# Designing a minibinder against a Methanospirillum nucleotidyltransferase domain protein

The target is the polymerase beta nucleotidyltransferase domain-containing protein from Methanospirillum.

Target sequence: MDPQSLKEGILQELSSLPVILPGVFLYGSQAEGVADERSDTDLCLVAGPDLDPAWLQKQAWRHIRADRYDIRIFELLPLFMQIRILSTGILISSPDLYALSEYLYPWWKKWDDQRWYQTPIPGAP

Starting binder sequence: MSEKEKILNKEKEELLEVAEELLELVMKGPHGMSDLSYRLYMFKVIGQKSLDKNEPISEESVKNLQKFVDEVVKEMEEQQ

Backbone model:
Amino acid sequence: MDPQSLKEGILQELSSLPVILPGVFLYGSQAEGVADERSDTDLCLVAGPDLDPAWLQKQAWRHIRADRYDIRIFELLPLFMQIRILSTGILISSPDLYALSEYLYPWWKKWDDQRWYQTPIPGAP
Amino acid sequence: MSEKEKILNKEKEELLEVAEELLELVMKGPHGMSDLSYRLYMFKVIGQKSLDKNEPISEESVKNLQKFVDEVVKEMEEQQ
């Protein structure tokens, strides 16, 4: 499916939420271009510094169609999923690109620190 | 898109280009594993993963990004 058409549908669905989110990522089969007609759309919502992620999860369950969208909250995911979304996802919307990047970079650092600590030689597999 | 938004998007794109150049330089030096490199990397990644080149950015963030770029340049000059 055309990514721009997906974006328009996603934004319309997200308009039902009572907040504007720092970022929304598309990931999974739709982001990788291998989705078929029946594939769910995997969305990851970033709560940011000002919203409670658990509250946001409840808002998503209340307002977003579960028959078309699989909703995850970025801050509630395990680190490997957070990194996968940052690595392979598509940013669908953000009210402020720089603010989002400044919020997100510590997760990438945390991931590298974890691997670095467990693999003391730089670049080792 | 308003004229103000067009100006902010142009400034954002220019700053993204500068950040990519700075990242290449930082990764060659002793900063490859520093907060600085992660901040530049994430900004580059977010900019590259954005579906729409017209993704918005606030006036405050343009100012802060400009300040960040200036700090990176200053730090790199001090290390030479």
């Amino acid at each position: 499916m055309d990514p721009q058409s997906l974006k328009e549908g996603i934004l319309q669905e997200l308009s039902s939420l009572p907040v504007i989110l720092p970022g929304v990522f598309l990931y999974g089969s739709q982001a990788e271009g291998v989705a078929d007609e029946r594939s769910d759309t995997d969305l990851c919502l970033v709560a940011g510094p000002d919203l409670d992620p658990a509250w946001l999860q409840k808002q998503a369950w209340r307002h977003i169609r579960a028959d078309r969208y699989d909703i995850r909250i970025f801050e509630l995911l395990p680190l490997f999923m957070q990194i996968r979304i940052l690595s392979t996802g598509i940013l669908i919307s953000s009210p402020d690109l720089y603010a989002l990047s400044e919020y997100l970079y510590p997760w990438w650092k945390k991931w590298d620190d974890q691997r670095w600590y467990q693999t003391p030689i730089p670049g080792a597999p | 898109m308003s004229e103000k938004e067009k100006i902010l998007n142009k400034e954002k794109e220019e700053l993204l280009e500068v950040a990519e150049e700075l990242l290449e330089l930082v990764m060659k030096g002793p900063h490859g594993m520093s907060d600085l490199s992660y901040r530049l990397y994430m900004f580059k990644v977010i900019g590259q993963k954005s579906l729409d080149k017209n993704e918005p950015i606030s006036e405050e963030s343009v100012k802060n990004l400009q300040k960040f770029v200036d700090e990176v340049v200053k730090e790199m000059e001090e290390q030479q």

All structures and binding changes here are computational predictions, unconfirmed by measurement.

## Variant 1: M42E

Problem: Would M42E, in the binder's second helix, hurt how the starting design sticks to the target?

Solution: Yes, it is predicted to hurt badly. M42 nestles against the target's helical residues S101, L104, Y105 and W108, whereas the glutamate variant has no reliable placement. Burying a charge in this largely hydrophobic patch is probably costly. The starting design remains the current lead.

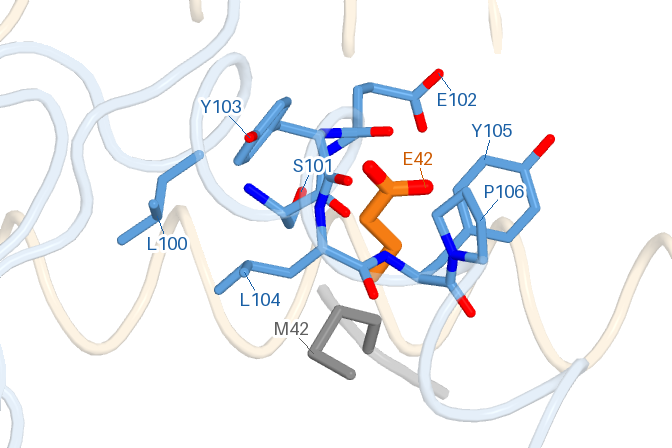
M42E laid onto the earlier pose, with the old side chain gray, the new one orange and target residues, including S101, L104 and Y105, blue. The close-ups each come from a single predicted structure, whose polar contacts are dashed; the text counts only contacts that most of the models share.

## Variant 2: S58D

Problem: What does S58D, in a binder loop, mean for binding?

Solution: Reduced binding is predicted. S58 hydrogen-bonds to target D96, and with aspartate the pose becomes uncertain. Swapping a hydroxyl donor for a negative charge likely turns attraction into repulsion. Serine stays.

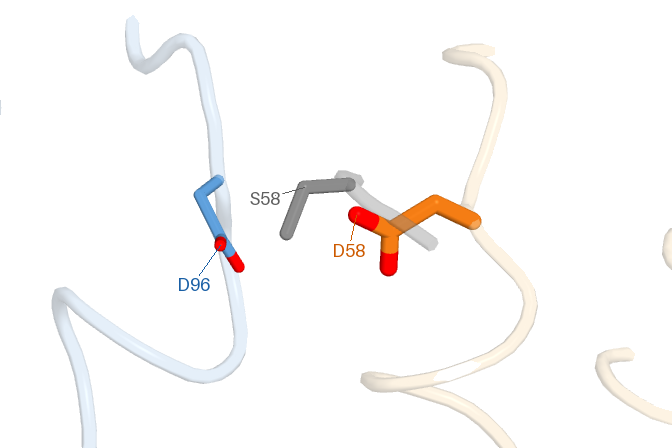
S58D beside target D96.

## Variant 3: K53Q

Problem: Is it true that K53Q, in helix 2, would leave binding unaffected?

Solution: No, predicted binding rises sharply. K53 has no lasting target contact, while Q53 rests against target I90 and hydrogen-bonds through its backbone to target K7. Removing a positive charge near that lysine may help, though contacts also shift at binder F43, I46, K49 and L51. This variant becomes the current lead.

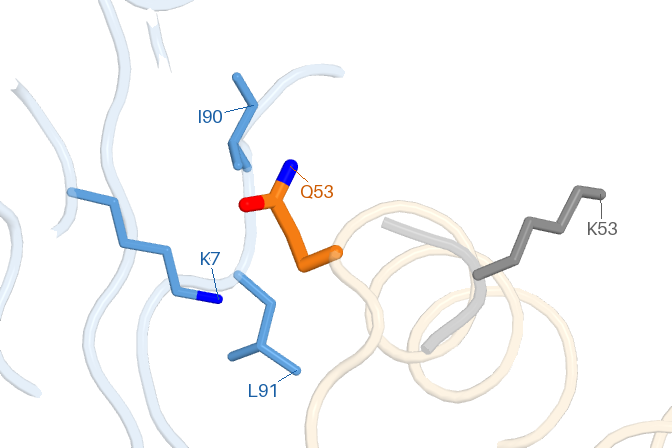
K53Q near target K7, I90 and L91, with the old binder laid onto the new pose.

## Variant 4: Y38W and K49L

Problem: Compared with the current lead, do Y38W and K49L, both in helix 2, improve binding?

Solution: No, predicted binding declines steeply, and no dependable complex emerges. Y38 lies against target Y105, W108, K109 and D112, hydrogen-bonding to the last. K49 touches target F25 and L91 and hydrogen-bonds to the backbone of L86 and G89. Tryptophan lacks the hydroxyl and leucine the amine, so either substitution could be responsible. Neither is kept.

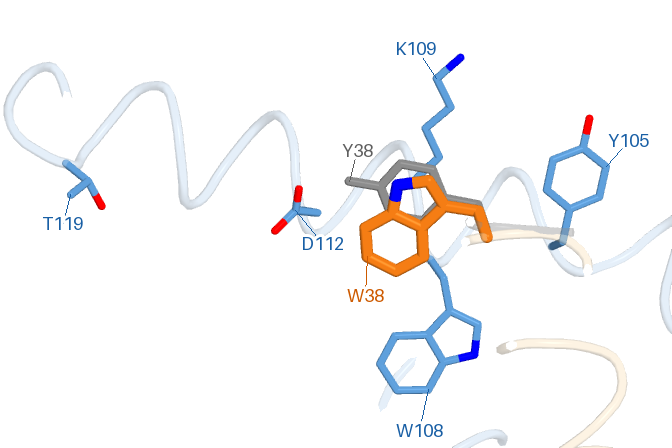
Y38W among target Y105, W108, K109 and D112.

## Variant 5: R39K

Problem: In which direction, if any, does R39K in helix 2 move binding?

Solution: Downward: modelled binding deteriorates. Like arginine, lysine forms a salt bridge with target E102 and leans on Y105, so these contacts do not explain the drop. Elsewhere, binder F43 loses its backbone hydrogen bond to target S101, and binder I46 loses touch with target L104. Arginine's broad, flat end may seat the helix better, and it is retained.

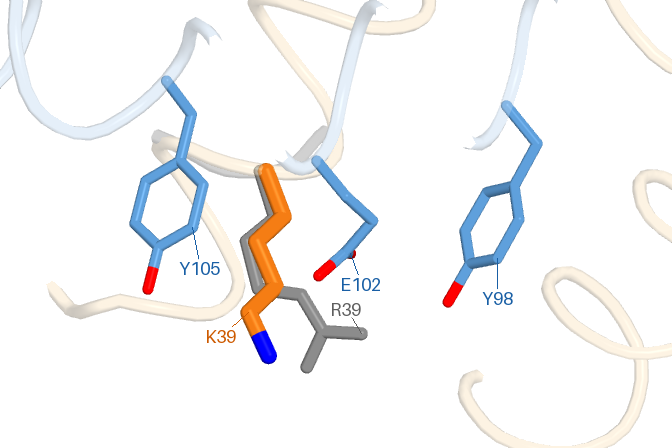
R39K near target Y98, E102 and Y105.

## Variant 6: E55K

Problem: Would the loop substitution E55K weaken the binder's hold?

Solution: Yes, a large loss is predicted. E55 forms a salt bridge with target K7 and a hydrogen bond to the backbone of target S94, whereas K55 only grazes K7. Replacing a complementary charge with a like one is the probable cause. The current lead stands.

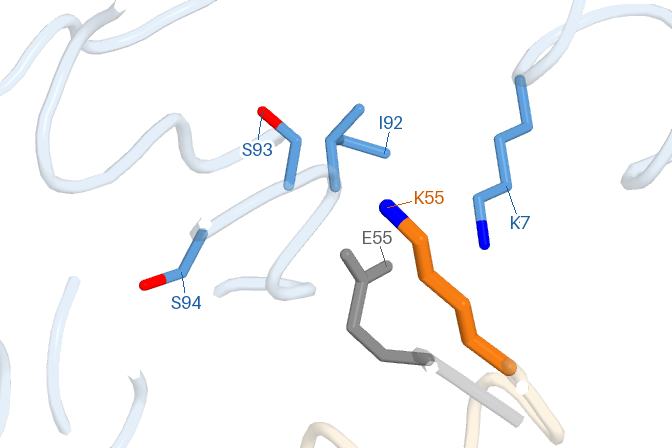
E55K near target K7, I92, S93 and S94.

## Variant 7: R39M and Q53R

Problem: What is the binding consequence of combining R39M and Q53R in helix 2?

Solution: Greatly reduced binding is expected, with no trustworthy pose. Methionine cannot reproduce the salt bridge from R39 to target E102. Arginine at 53 returns a positive charge to where glutamine meets target K7 and I90. Their effects cannot be separated, and both are dropped.

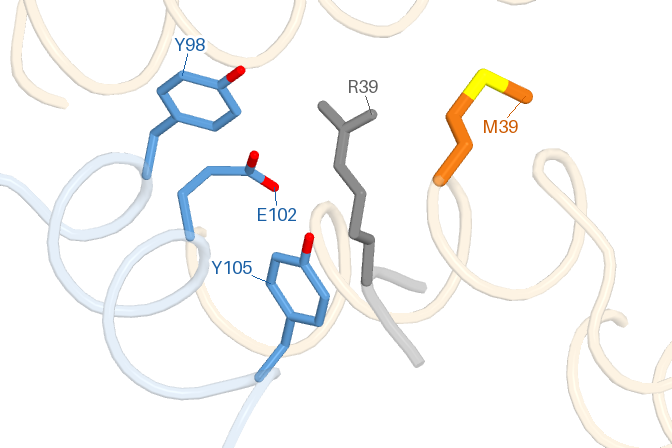
R39M laid onto the earlier pose, near target Y98, E102 and Y105.

## Variant 8: R39V

Problem: Is it true that R39V alone would make no difference to binding?

Solution: No, computed binding drops heavily, and the binder cannot be placed with confidence. Short, uncharged valine cannot pair with target E102 and probably covers less of Y105 than arginine does. Its branched shape also tends to suit helices poorly. R39 stays.

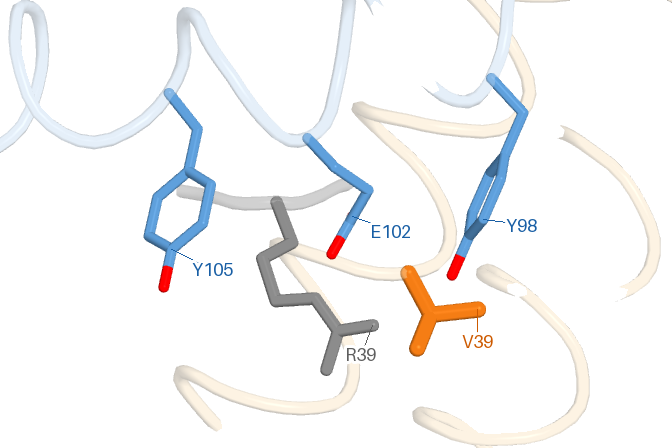
R39V laid onto the earlier pose, beside target Y98, E102 and Y105.

## Variant 9: D35W and R39Y

Problem: Does the version with D35W and R39Y, a turn apart on helix 2, bind better than the current lead?

Solution: No, it is predicted to bind far worse, and its pose is unresolved. In the current lead, D35 hydrogen-bonds to target Y105 and touches K109, while R39 pairs with target E102. Bulky aromatics remove both binder charges and may crowd the target helix, though neither can be singled out. The pair is discarded.

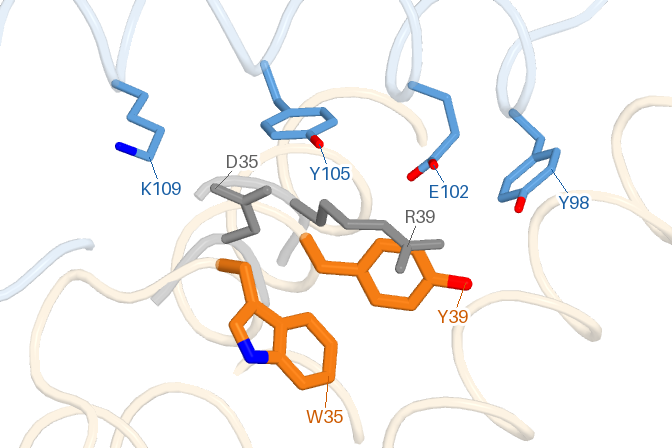
D35W and R39Y laid onto the earlier pose, with target Y98, E102, Y105 and K109.

## Variant 10: G29S and F68L

Problem: Which way, if at all, does binding shift with G29S in a loop and F68L in helix 3?

Solution: Upward: predicted binding improves. Position 29 has no consistent target contact before or after. F68 rests on target Y98, whereas L68 only brushes Y98 and E102. Meanwhile, binder F43 trades its backbone hydrogen bond to target S101 for packing against L97, Y98 and S101. The smaller leucine may let F43 settle in, but this variant cannot assign credit. Both substitutions enter the current lead.

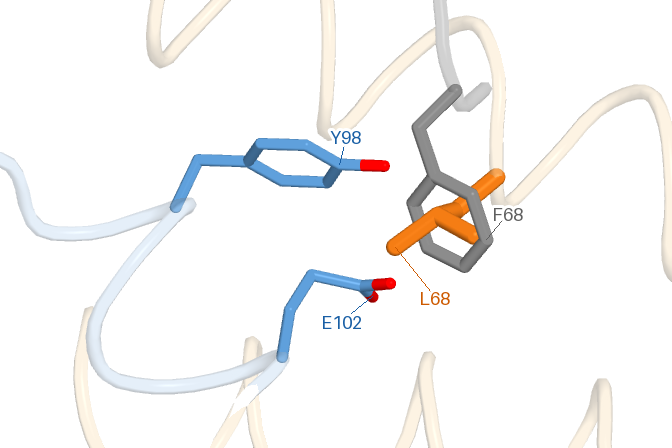
F68L near target Y98 and E102.

## Variant 11: Q53K and S61D

Problem: Would Q53K in helix 2, together with S61D in helix 3, hurt binding?

Solution: No, the prediction shows no real effect. Position 53 gives up its contact with target I90, while position 61 goes from skimming target L97 and Y98 to packing against L97. Given variant 3, lysine might be expected to cost something. D61 may compensate, or position 53 may matter less in this background. Neither substitution is adopted.

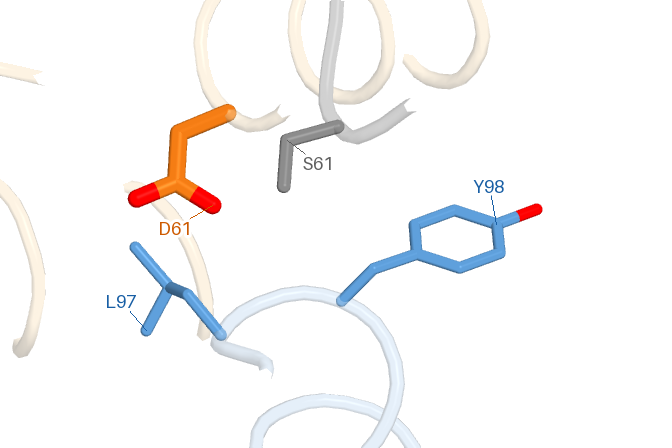
S61D beside target L97 and Y98.

## Variant 12: D35Y

Problem: How would you summarise the effect of D35Y, in helix 2, on binding?

Solution: Predicted binding is much reduced, with no convincing bound arrangement. In the current lead, D35 touches and hydrogen-bonds to target Y105 and forms a salt bridge with K109. A small acidic side chain seems to suit this spot better than a large neutral ring, so aspartate remains.

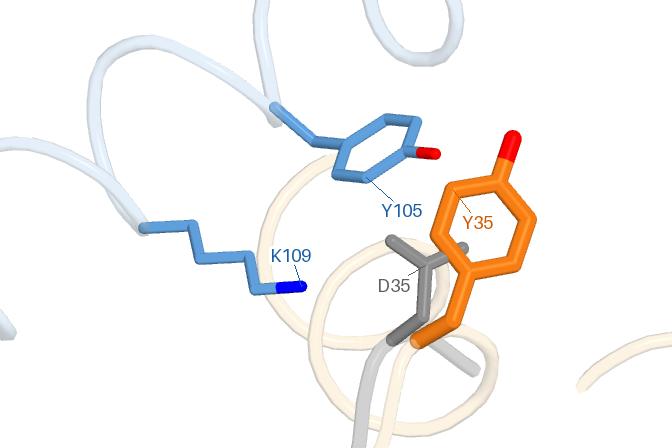
D35Y laid onto the earlier pose, near target Y105 and K109.

## Variant 13: D35S and R39I

Problem: Is it true that D35S with R39I, both in helix 2, would leave binding unchanged?

Solution: No, modelled binding falls sharply, and the placement becomes unreliable. Serine and isoleucine cannot maintain the salt bridges to target K109 and E102, respectively. No aromatic bulk is added, which points toward lost polar interactions, although the substitution at 39 alone might account for the result. Neither is carried forward.

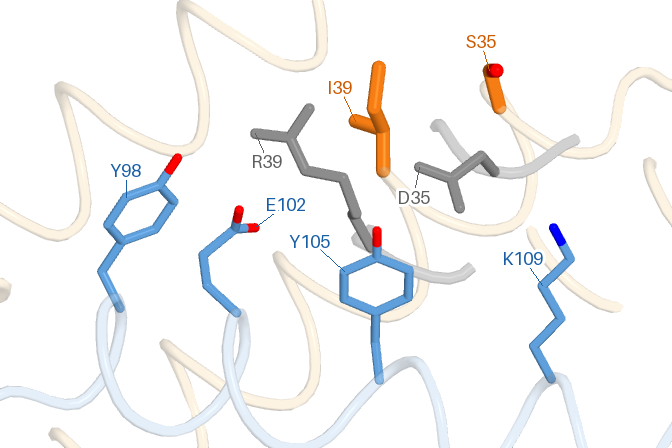
R39I and D35S laid onto the earlier pose, with target Y98, E102, Y105 and K109.

## Variant 14: G47I

Problem: Relative to the current lead, does G47I in helix 2 improve binding?

Solution: Yes, predicted binding improves. The contacts do not explain why: neither residue steadily touches the target, and binder K49 loses its packing against target L86. Replacing flexible glycine may stabilise the binding helix or fill space within the binder. G47I joins the current lead.

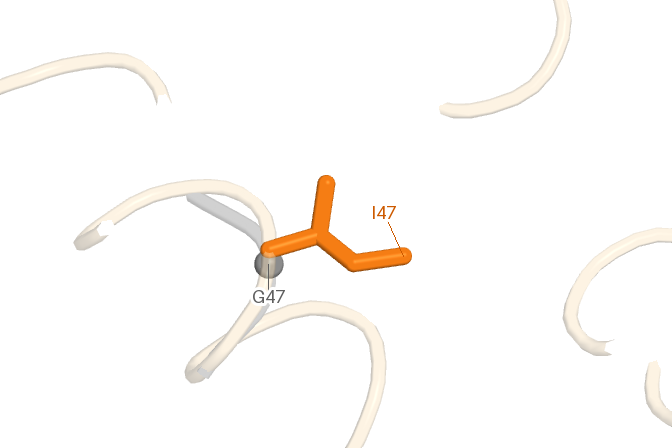
G47I, with no target residue close enough to be drawn.

## Variant 15: P56V

Problem: What is the direction of any binding change with the loop substitution P56V?

Solution: No directional change is predicted. In this background, neither proline nor valine holds a steady contact with the target, and the loop apparently does not depend on proline's rigidity. The current lead keeps P56.

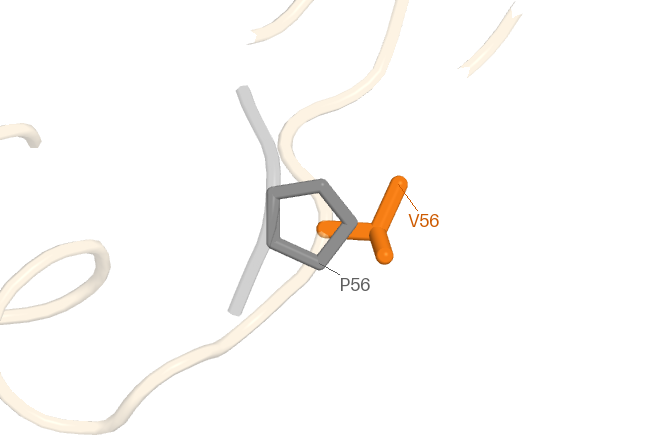
P56V, with no target residue near enough to show.

## Variant 16: M42I

Problem: Would M42I, in helix 2, loosen the binder's grip?

Solution: No, little effect is expected. Isoleucine keeps methionine's contacts with target S101, Y105 and W108, though it loses L86 and L104. Set beside M42E, this suggests that hydrophobic character matters more here than exact shape. Methionine is retained.

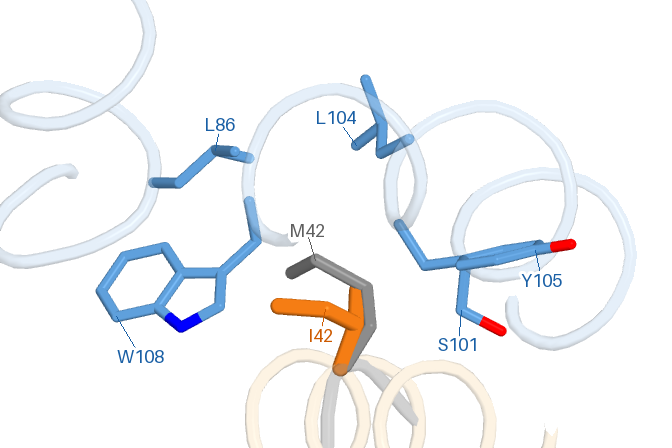
M42I among target L86, S101, L104, Y105 and W108.

## Variant 17: N64L

Problem: What consequence does N64L, in helix 3, have for binding?

Solution: Computed binding is essentially unaltered. Asparagine and leucine both lie against target Y98. They are similar in size, and this contact seems indifferent to the change in polarity. N64 stays.

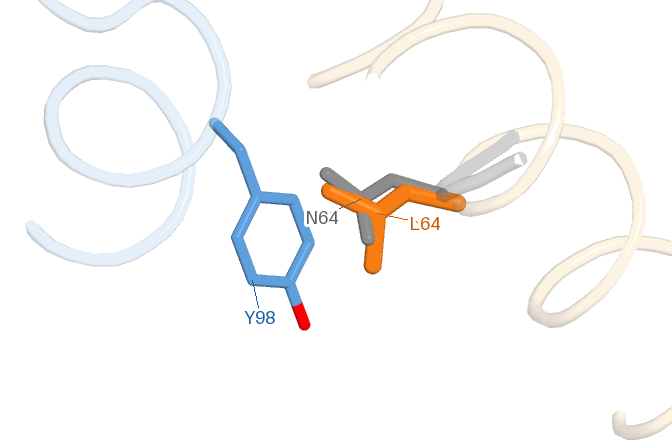
N64L beside target Y98.

## Variant 18: Y41F

Problem: Is it true that Y41F, in helix 2, would leave binding unaffected?

Solution: Yes, predicted binding is about the same. Either ring packs against target W108, so the hydroxyl appears dispensable. Contacts made by binder M42 and K49 around target L86 and S87 rearrange without evident net cost. The current lead keeps tyrosine.

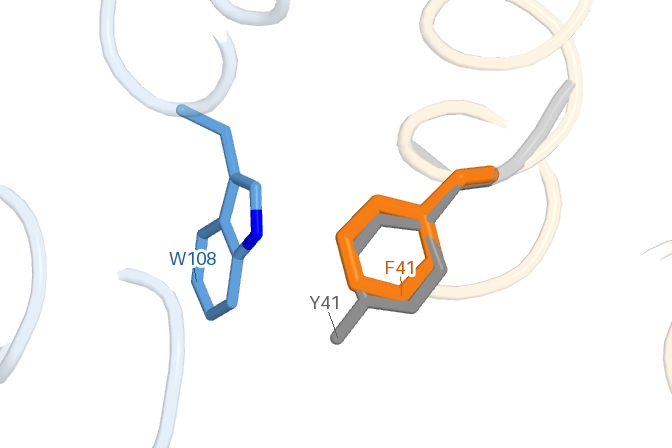
Y41F next to target W108.

## Variant 19: L68F

Problem: Compared with the current lead, does L68F in helix 3 give improved binding?

Solution: No, predicted binding declines greatly. Phenylalanine presses against target Y98, which leucine scarcely reaches. However, binder R39 loses its hydrogen bond to that tyrosine, and binder F43 loses contact with target L97 and S101. The larger ring probably displaces more useful interactions. This isolated reversal supports a role for F68L in variant 10, and leucine stays.

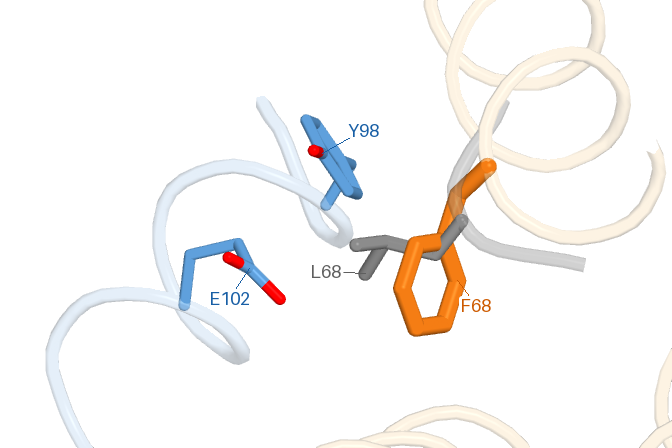
L68F near target Y98 and E102, with the old binder laid onto the new pose.

## The overall best design

Variant 14 ranks best, carrying G29S, G47I, K53Q and F68L. It is predicted to bind far better than the starting design, and its interface is modelled with confidence.

Final binder sequence: MSEKEKILNKEKEELLEVAEELLELVMKSPHGMSDLSYRLYMFKVIIQKSLDQNEPISEESVKNLQKLVDEVVKEMEEQQ

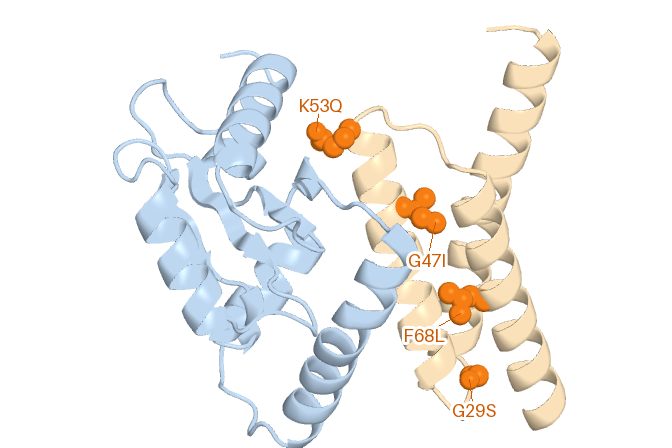
The whole final complex, with the target pale blue, the binder pale orange and side chains that differ from the start as orange spheres.

## What this target wants from a binder

The predictions favor an interface carried by binder helix 2, with a hydrophobic centre. Methionine or isoleucine suits position 42, against target Y105 and W108, and tyrosine or phenylalanine suits 41. Binder F43 and I46, never varied, cover the target around L97 and S101.

Around that centre, the predictions favor complementary charges: binder D35 near target Y105 and K109, binder R39 against target E102, and binder E55 against target K7. Even lysine falls short at 39. The hydrogen-bonding side chains of binder Y38 and K49 are worth preserving, although they are only tested together.

At the margins, the predictions favor glutamine at binder position 53, leucine at 68 and isoleucine at 47, the last perhaps by supporting the fold. Positions 56 and 64 tolerate the substitutions tried.

The choices to avoid, as modelled, are acidic residues at binder positions 42 and 58, lysine at 55, any of the tested replacements for R39, and aromatic bulk at 35 or 68.